# Editing a nanobody against an Acinetobacter DUF4398 protein

The starting design is a nanobody that sits against a helical surface of its target, a DUF4398 domain-containing protein from Acinetobacter dispersus. However plausible, the structures and binding effects described here are computed predictions, not measurements.

Target: MEFQVKKAVILTLIFFLIGCHNSELKRLNNDLKNLEQKEQELAKEAEKAVENCDNAVQKFKDEEKQNKDNAQEFAKAAAEICQSSVDYKEKQLEVAEKILLVQVEIIAEESKGK

Starting design: QVQLQESGGGLVQAGGSLRLSCAASGSISSRSFTTWYRQAPGKQREWVATMFSNGQGLYASSVEGRFTLSRDNAKNTVYLQMNSLKPEDTAVYYCNLSYRGEEYWGQGTQVTVSS

Here is the predicted structure of the unmutated complex.
């Protein structure tokens, strides 16, 4: 009786820990998937922002050669457009850091099951 | 409320150097960027250089290679190092700080380059 009760208690604790472990891994993997999707969306926006910045700088330089009086409006536009590309790069770094942290948590959670 | 204070202007001979400062006070976003403009008497204001929030600079062709932007984040100050100055660099220099469409201006500092 006492020997079978101790076995049942140990098995119950093992199943509970496995269930909590599997649920946590599922949550972490879902978080990673969502962050990776956000990273892909940001990469598209960042690439477009870099292209827009390059085009704005080229347009400013072309106007500067041909008509300096009009170049000031293009300089202001280029500054604002290029600052936007800097902002997207910073957002990419923030998401990349979050992805790394979640990956570390997944590794740690997997080692509990081994 | 952001306030800007330019300094470092003065009289210098052609070929000389000056360093302008744009010191910002108040609550300043790390995403803001700083632009230098200049205005000579009887002329329209001219864009000179922009320092983006990541510290990279973009320069007007008339000053590229002679002027250099730098920054001291501890002092919330952007510098414009002006080397190989020419009489045509004579102007009042203004700094502008921009964040999300809001702009702040300093009062300007006079730079005079004699031949």
């Amino acid at each position: 009786m006492e020997f079978q009760v101790k076995k049942a208690v140990i098995l119950t604790l093992i199943f509970f820990l496995i269930g909590c472990h599997n649920s946590e891994l599922k949550r972490l993997n879902n978080d990673l998937k969502n962050l990776e999707q956000k990273e892909q969306e940001l990469a598209k926006e960042a690439e477009k922002a870099v292209e827009n910045c390059d085009n704005a700088v080229q347009k400013f330089k072309d106007e500067e050669k041909q008509n300096k009086d009009n170049a000031q409006e293009f300089a202001k536009a280029a500054a604002e457009i290029c600052q936007s590309s800097v902002d997207y790069k910073e957002k990419q770094l923030e998401v990349a850091e979050k992805i790394l942290l979640v990956q570390v948590e997944i590794i740690a959670e997997e080692s509990k099951g081994k | 409320q952001v306030q800007l204070q330019e300094s470092g202007g003065g009289l210098v001979q052609a070929g000389g150097s000056l360093r302008l400062s744009c010191a910002a006070s108040g609550s300043i976003s790390s995403r803001s960027f700083t632009t230098w403009y200049r205005q000579a008497p009887g002329k329209q204001r001219e864009w000179v250089a922009t320092m983006f929030s990541n510290g990279q600079g973009l320069y007007a062709s008339s000053v590229e290679g002679r002027f250099t932007l730098s920054r001291d984040n501890a002092k919330n100050t952007v510098y414009l190092q002006m080397n190989s100055l020419k009489p045509e660099d004579t102007a009042v220099y203004y700094c502008n700080l921009s964040y999300r469409g809001e702009e702040y201006w300093g009062q300007g500092t006079q730079v005079t380059v004699s031949s």

Numbering is sequential along each chain, not by an antibody scheme. The binder's CDR2 loop lays Phe52 against target Ala79, Cys82 and Gln83, while Ser53 hydrogen-bonds to that glutamine. From CDR1, Phe33 rests on target Glu80 and Gln83, and Arg31 forms salt bridges with target Asp87 and Glu90. In the framework, Trp47 covers target Phe60 and Ala75, and Ser61 hydrogen-bonds to target Glu64. Glu103 in CDR3 pairs with target Lys76.

Each trial edits the running best, initially this design, and is compared with it.

## Trial 1: L58F

Q: True or false: L58F would cost the binder some of its binding.

A: False; it is predicted to gain binding. In CDR2, Leu58 touches target Val57, whereas Phe58 lies against target Phe60, Ala78 and Ala79. The ring probably covers this nonpolar patch better, with the small alanines leaving it room. Binder Glu103 also ceases to sit near the like charge of target Glu80. L58F is carried forward.

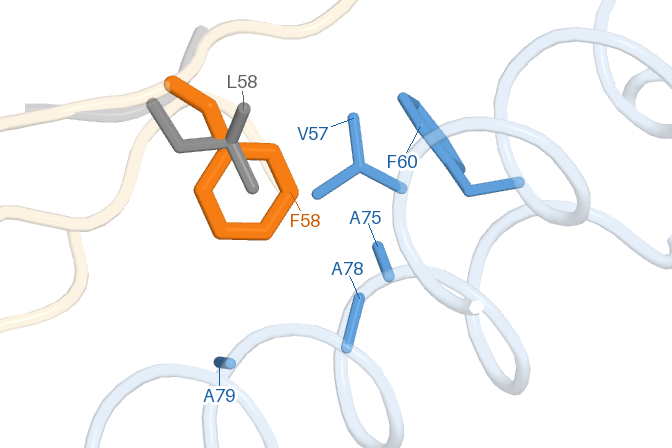
L58F near target Val57, Phe60, Ala78 and Ala79, with the old side chain gray, the new one orange and target residues blue. These views use one predicted model apiece and draw its polar contacts as dashes; the discussion ignores those that don't recur across predictions.

## Trial 2: S53H/N54E

Q: After S53H/N54E, does the binder bind more or less avidly?

A: Far less avidly, the prediction suggests, and the pair is dropped. Beforehand, Ser53 hydrogen-bonds to target Gln83 and Asn54 touches target Val86. The variant cannot be placed reliably, so crowding by histidine, or repulsion of glutamate by an acidic surface, is only conjecture.

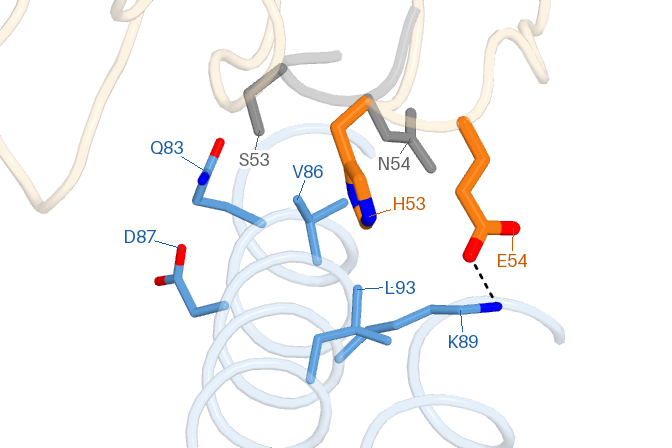
S53H/N54E near target Gln83, Val86 and Asp87.

## Trial 3: R31H/S53D

Q: Suppose R31H/S53D were introduced. What would happen to binding?

A: It would be expected to weaken greatly, so the running best stands. Arg31's salt bridges, here to target Glu90 and Glu94, give way to a His31 hydrogen bond with target Asp87. Asp53 keeps serine's bonds to target Gln83 but brings a negative charge near that same Asp87. Repulsion is plausible, though this trial does not separate the edits.

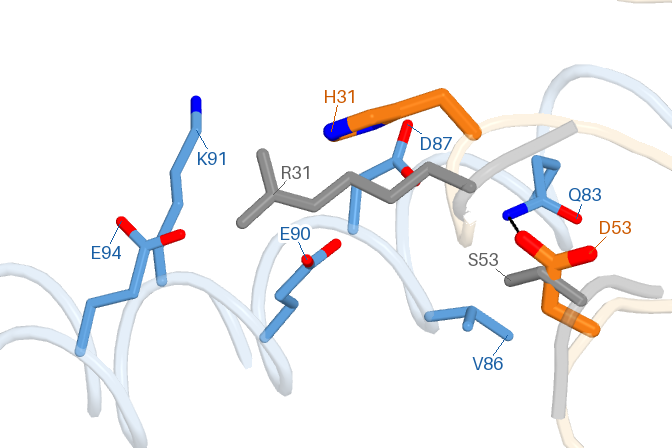
R31H/S53D near target Gln83, Asp87, Glu90 and Glu94.

## Trial 4: S30Y/S53H

Q: What does S30Y/S53H do to affinity for the target?

A: It sharply lowers predicted affinity, and neither edit is kept. Ser30 has no stable target contact, Ser53 bonds to target Gln83, and the variant finds no dependable placement. Both variants containing His53 fare badly, which casts suspicion on it without isolating it.

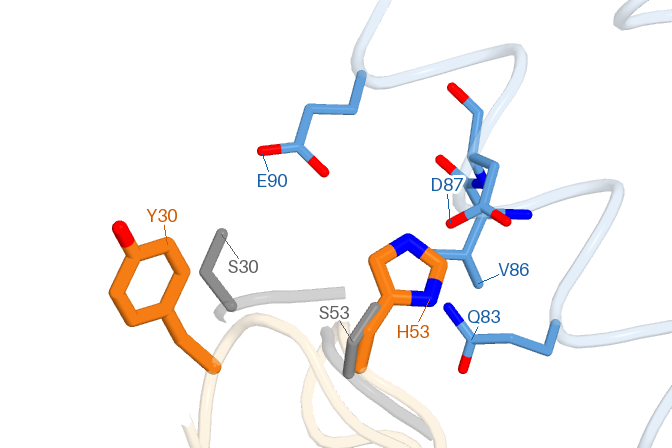
S30Y/S53H laid onto the earlier design's pose, near target Gln83, Val86, Asp87 and Glu90.

## Trial 5: R31H/F33Y

Q: True or false: R31H/F33Y would cost the binder some binding.

A: False; modelled binding improves, and both edits are carried forward. His31 gives up arginine's salt bridges, keeps the backbone hydrogen bond to target Gln83, and settles against target Asp87 with a hydrogen bond. Tyr33 covers target Ala79, Glu80 and Gln83 as phenylalanine does, and binder Trp47 gains contact with target Gln72. Neither edit can take sole credit, but His31's presence here points toward Asp53 as the trouble in trial 3.

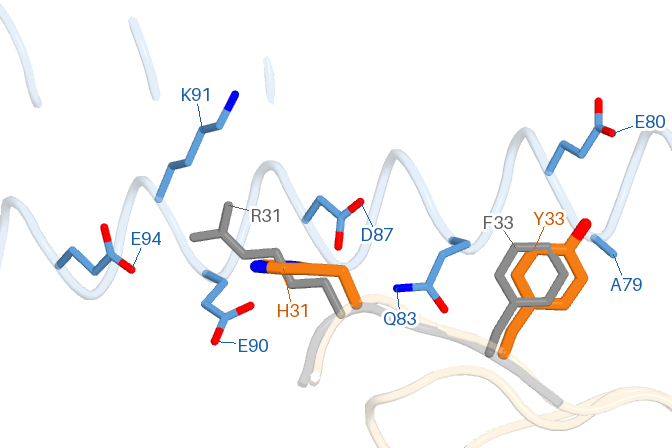
R31H/F33Y near target Ala79, Glu80, Gln83, Asp87 and Glu90.

## Trial 6: S98N

Q: After S98N, does the binder hold the target more or less avidly?

A: Apparently neither; computed binding is about the same. Neither serine nor asparagine at this CDR3 position engages the target consistently, which probably explains the indifference. The running best keeps Ser98.

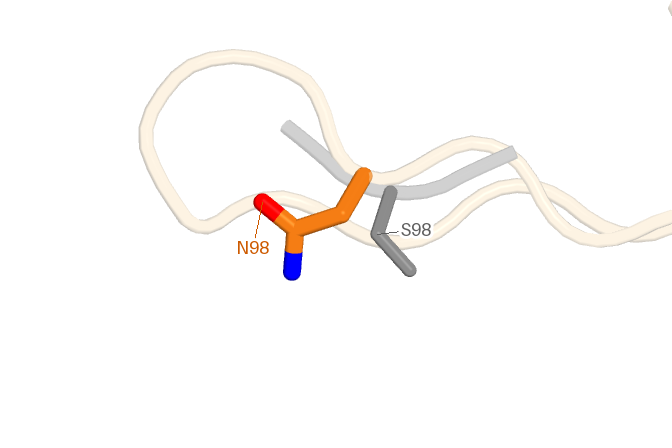
S98N, with no target residue close enough to be drawn.

## Trial 7: F52M

Q: Suppose the binder carried F52M. How would its binding respond?

A: It is predicted to weaken, so Phe52 stays. Methionine still meets target Cys82 and Gln83 but loses the ring's contact with target Ala79. At target Gln72, binder Tyr37 gains a contact and binder Arg45 loses a backbone hydrogen bond. A flexible chain may cover this stretch of helix less well than a flat ring.

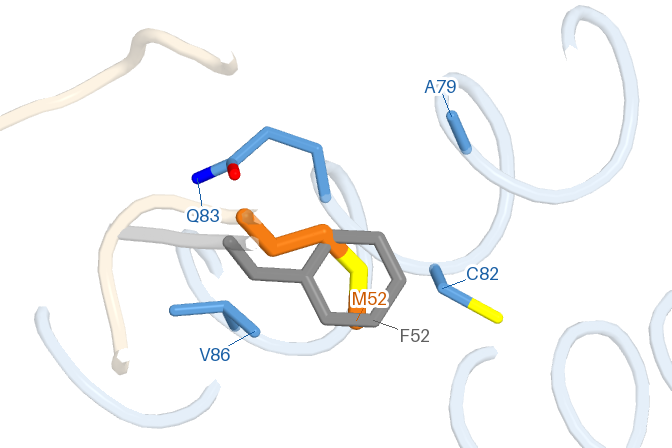
F52M near target Ala79, Cys82, Gln83 and Val86.

## Trial 8: F52S

Q: What does F52S do to affinity?

A: It lowers computed affinity greatly and is set aside. Ser52 reaches only target Ala79, losing Cys82 and Gln83. Binder Tyr33 and Tyr37 gain hydrogen bonds to target Glu80 and Gln72 respectively, while binder Arg45 and Trp47 lose their backbone bonds to the latter. The new polar contacts apparently cannot replace the ring's broad nonpolar surface.

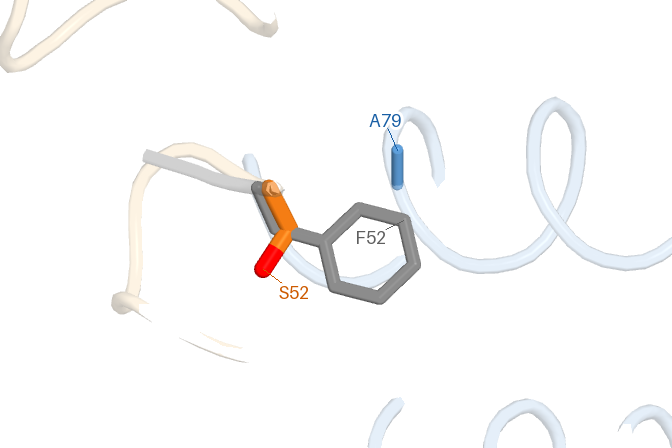
F52S near target Ala79, with the old binder laid onto the new pose.

## Trial 9: Y33I

Q: True or false: Y33I would cost the binder some of its hold on the target.

A: True, a large loss is predicted, and Tyr33 stays. Its ring spans target Ala79, Glu80 and Gln83. Shorter, branched isoleucine may be unable to do so, but the variant's position is too uncertain to reveal its contacts.

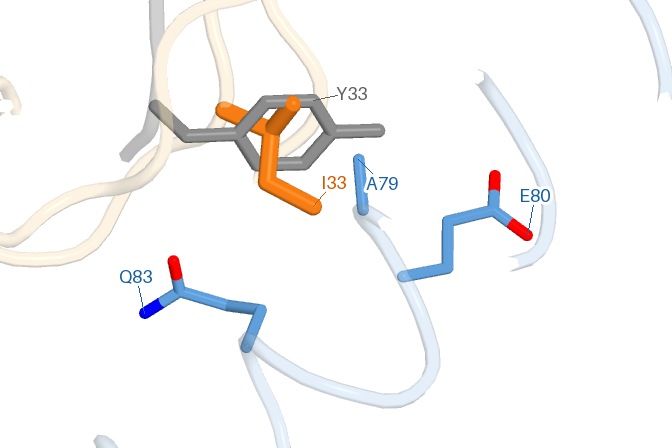
Y33I near target Ala79, Glu80 and Gln83.

## Trial 10: Y33L

Q: After Y33L, is binding more or less avid?

A: Much less avid, as modelled, so the edit is dropped. Leu33 retains target Glu80 and Gln83 but loses Ala79. Binder Phe58 also leaves target Ala75 and Ala79 and picks up Val57. Together with the isoleucine result, this suggests that position 33 needs an aromatic shape beyond mere hydrophobicity.

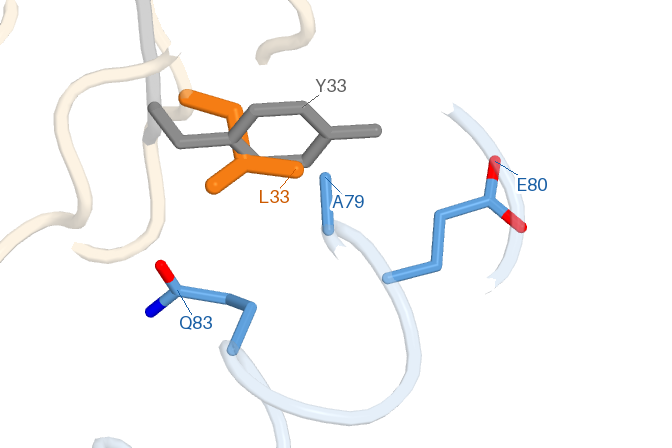
Y33L near target Ala79, Glu80 and Gln83.

## Trial 11: S53T

Q: Suppose S53T were introduced. What would become of binding?

A: It would be expected to weaken, and Ser53 is retained. Threonine preserves the hydrogen bonds to target Gln83 and also presses against it. However, binder His31 loses its hold on target Asp87, and binder Tyr33 loses target Ala79. The extra methyl group may nudge CDR1 aside, consistent with the poor showing of the other variants with a larger residue here.

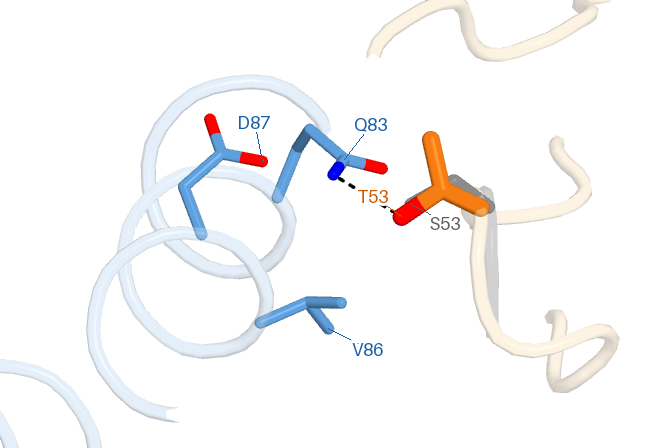
S53T near target Gln83, Val86 and Asp87.

## Trial 12: S30P

Q: What does S30P do to affinity for the target?

A: It leaves predicted affinity essentially unchanged and is not adopted. Ser30 only grazes target Glu90, and proline makes no lasting contact, so this CDR1 position probably contributes little. Binder Arg45 and Trp47 lose some contact with target Gln72 at no evident cost.

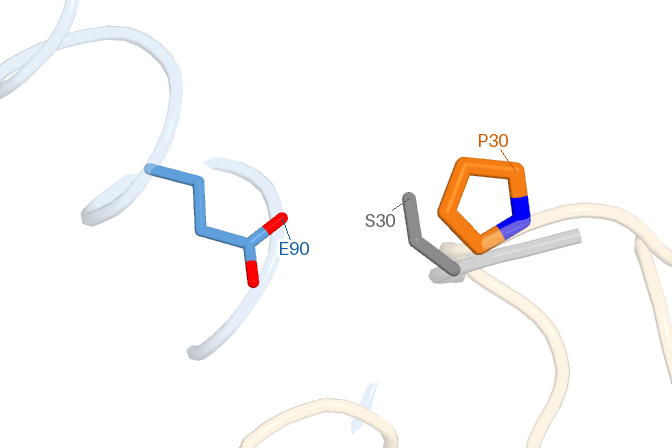
S30P near target Glu90.

## Trial 13: F58W

Q: True or false: F58W would take away some binding.

A: False; computed binding improves, and Trp58 joins the running best. It meets the same target residues as phenylalanine: Phe60, Ala75, Ala78 and Ala79. Binder Phe52 also gains target Val86, although some framework contacts with target Gln72 and Glu64 disappear. The progression from leucine to phenylalanine to tryptophan suggests that this patch rewards a broader aromatic surface.

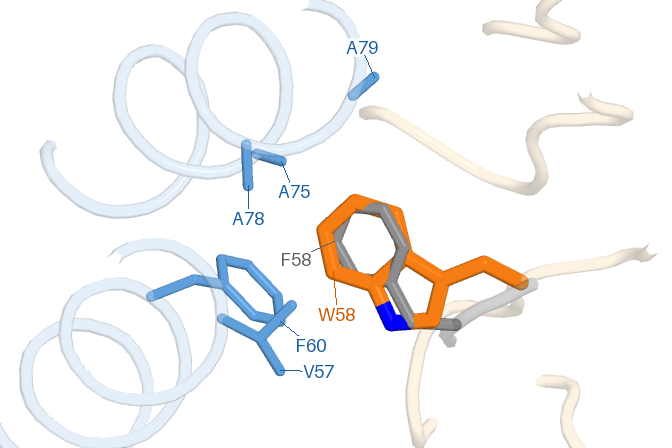
F58W near target Phe60, Ala75, Ala78 and Ala79.

## Trial 14: F52N

Q: After F52N, does the binder bind more or less avidly?

A: Far less avidly, by prediction, so Phe52 remains. Its ring now lies across target Ala79, Cys82, Gln83 and Val86. The variant has no trustworthy bound arrangement, but small, polar asparagine presumably suits this largely nonpolar patch poorly, as serine seems to.

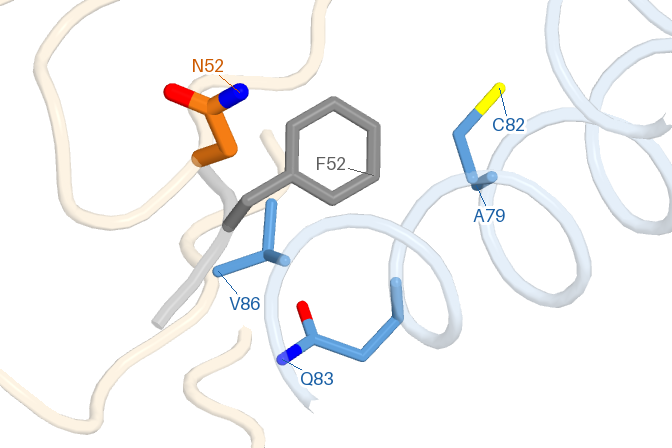
F52N near target Ala79, Cys82, Gln83 and Val86.

## Trial 15: F52M/R100G

Q: Suppose F52M/R100G were made. What would happen to binding?

A: It is predicted to weaken severely, and the pair is discarded. Met52 keeps target Cys82 and Val86 but loses Ala79 and Gln83, while binder Trp58 trades target Ala75 for Cys82. Position 100 in CDR3 has no regular target partner as arginine or glycine, making methionine the likelier cause, though glycine could also loosen the loop.

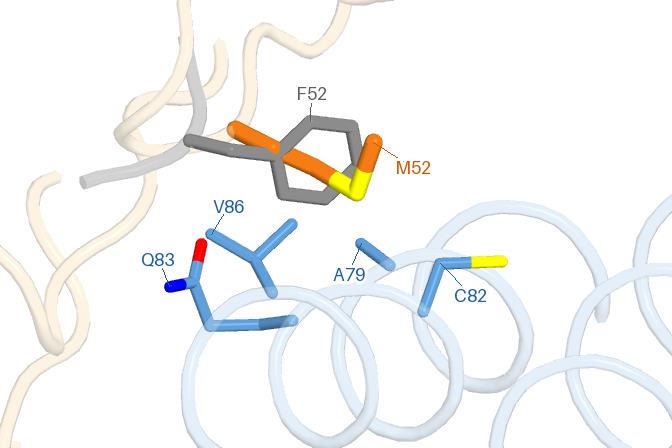
F52M near target Ala79, Cys82, Gln83 and Val86.

## Trial 16: F52M

Q: What does F52M alone do to affinity, now that Trp58 is present?

A: It lowers modelled affinity steeply, even without R100G, and the running best stands. Met52 holds target Cys82, Gln83 and Val86 but again misses Ala79, and binder Trp58 again trades target Ala75 for Cys82. The penalty is larger than in trial 7, perhaps because the ring at 52 helps seat the tryptophan.

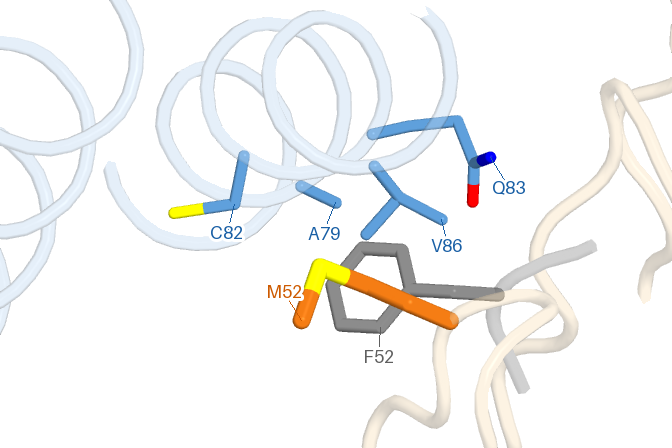
F52M beside target Ala79, Cys82, Gln83 and Val86.

## Trial 17: T50V

Q: True or false: T50V would cost the binder some binding.

A: True, predicted binding falls a long way, and Thr50 stays. Both side chains merely brush target Ala79, yet the binder shifts and its Trp58 loses target Ala75 and Ala79. Position 50's own contacts do not explain this. Valine replaces a hydroxyl with a methyl group, so that hydroxyl may help organize the binding surface.

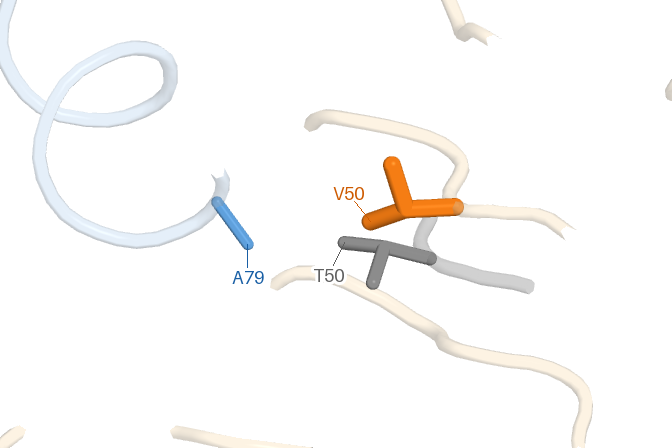
T50V near target Ala79.

## The final design: R31H/F33Y/L58W

The overall best comes from trial 13. It is predicted to bind far better than the starting design, with moderate confidence in the modelled interface.

Final design: QVQLQESGGGLVQAGGSLRLSCAASGSISSHSYTTWYRQAPGKQREWVATMFSNGQGWYASSVEGRFTLSRDNAKNTVYLQMNSLKPEDTAVYYCNLSYRGEEYWGQGTQVTVSS

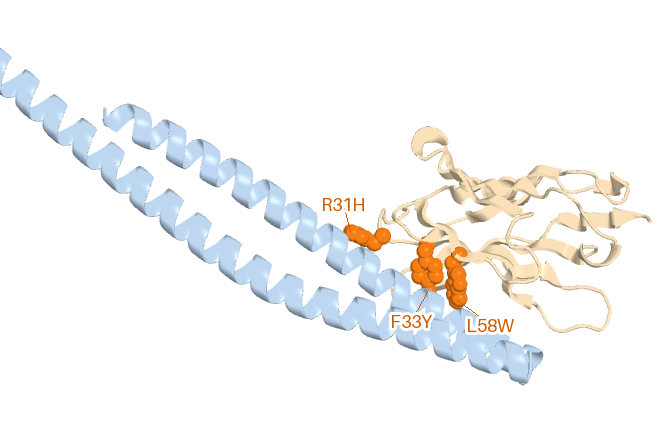
The whole final complex, with the target pale blue, the binder pale orange and side chains that differ from the start as orange spheres.

## What this target wants from a binder

The predictions favor aromatic side chains gathered around target Ala79. Tryptophan does best at binder position 58, over target Phe60 and the nearby alanines. Position 52 favors phenylalanine, reaching along target Cys82, Gln83 and Val86. Position 33 favors a ring over target Glu80 and Gln83, though tyrosine's gain is seen only together with His31, which hydrogen-bonds to target Asp87 and Glu90 in the final design.

Beside these rings, the predictions favor small hydroxyl residues on the binder: Ser53, bonded to target Gln83, and Thr50, despite its slight contact. Binder Trp47, Ser61 and Glu103 also engage the target but are untested, and Asn54 is never edited alone. The single edits at binder positions 30 and 98 make little difference.

The changes to avoid, on these predictions, are removing the ring at 33 or 52, adding bulk at 53 or negative charge there beside target Asp87, and exchanging Thr50 for valine.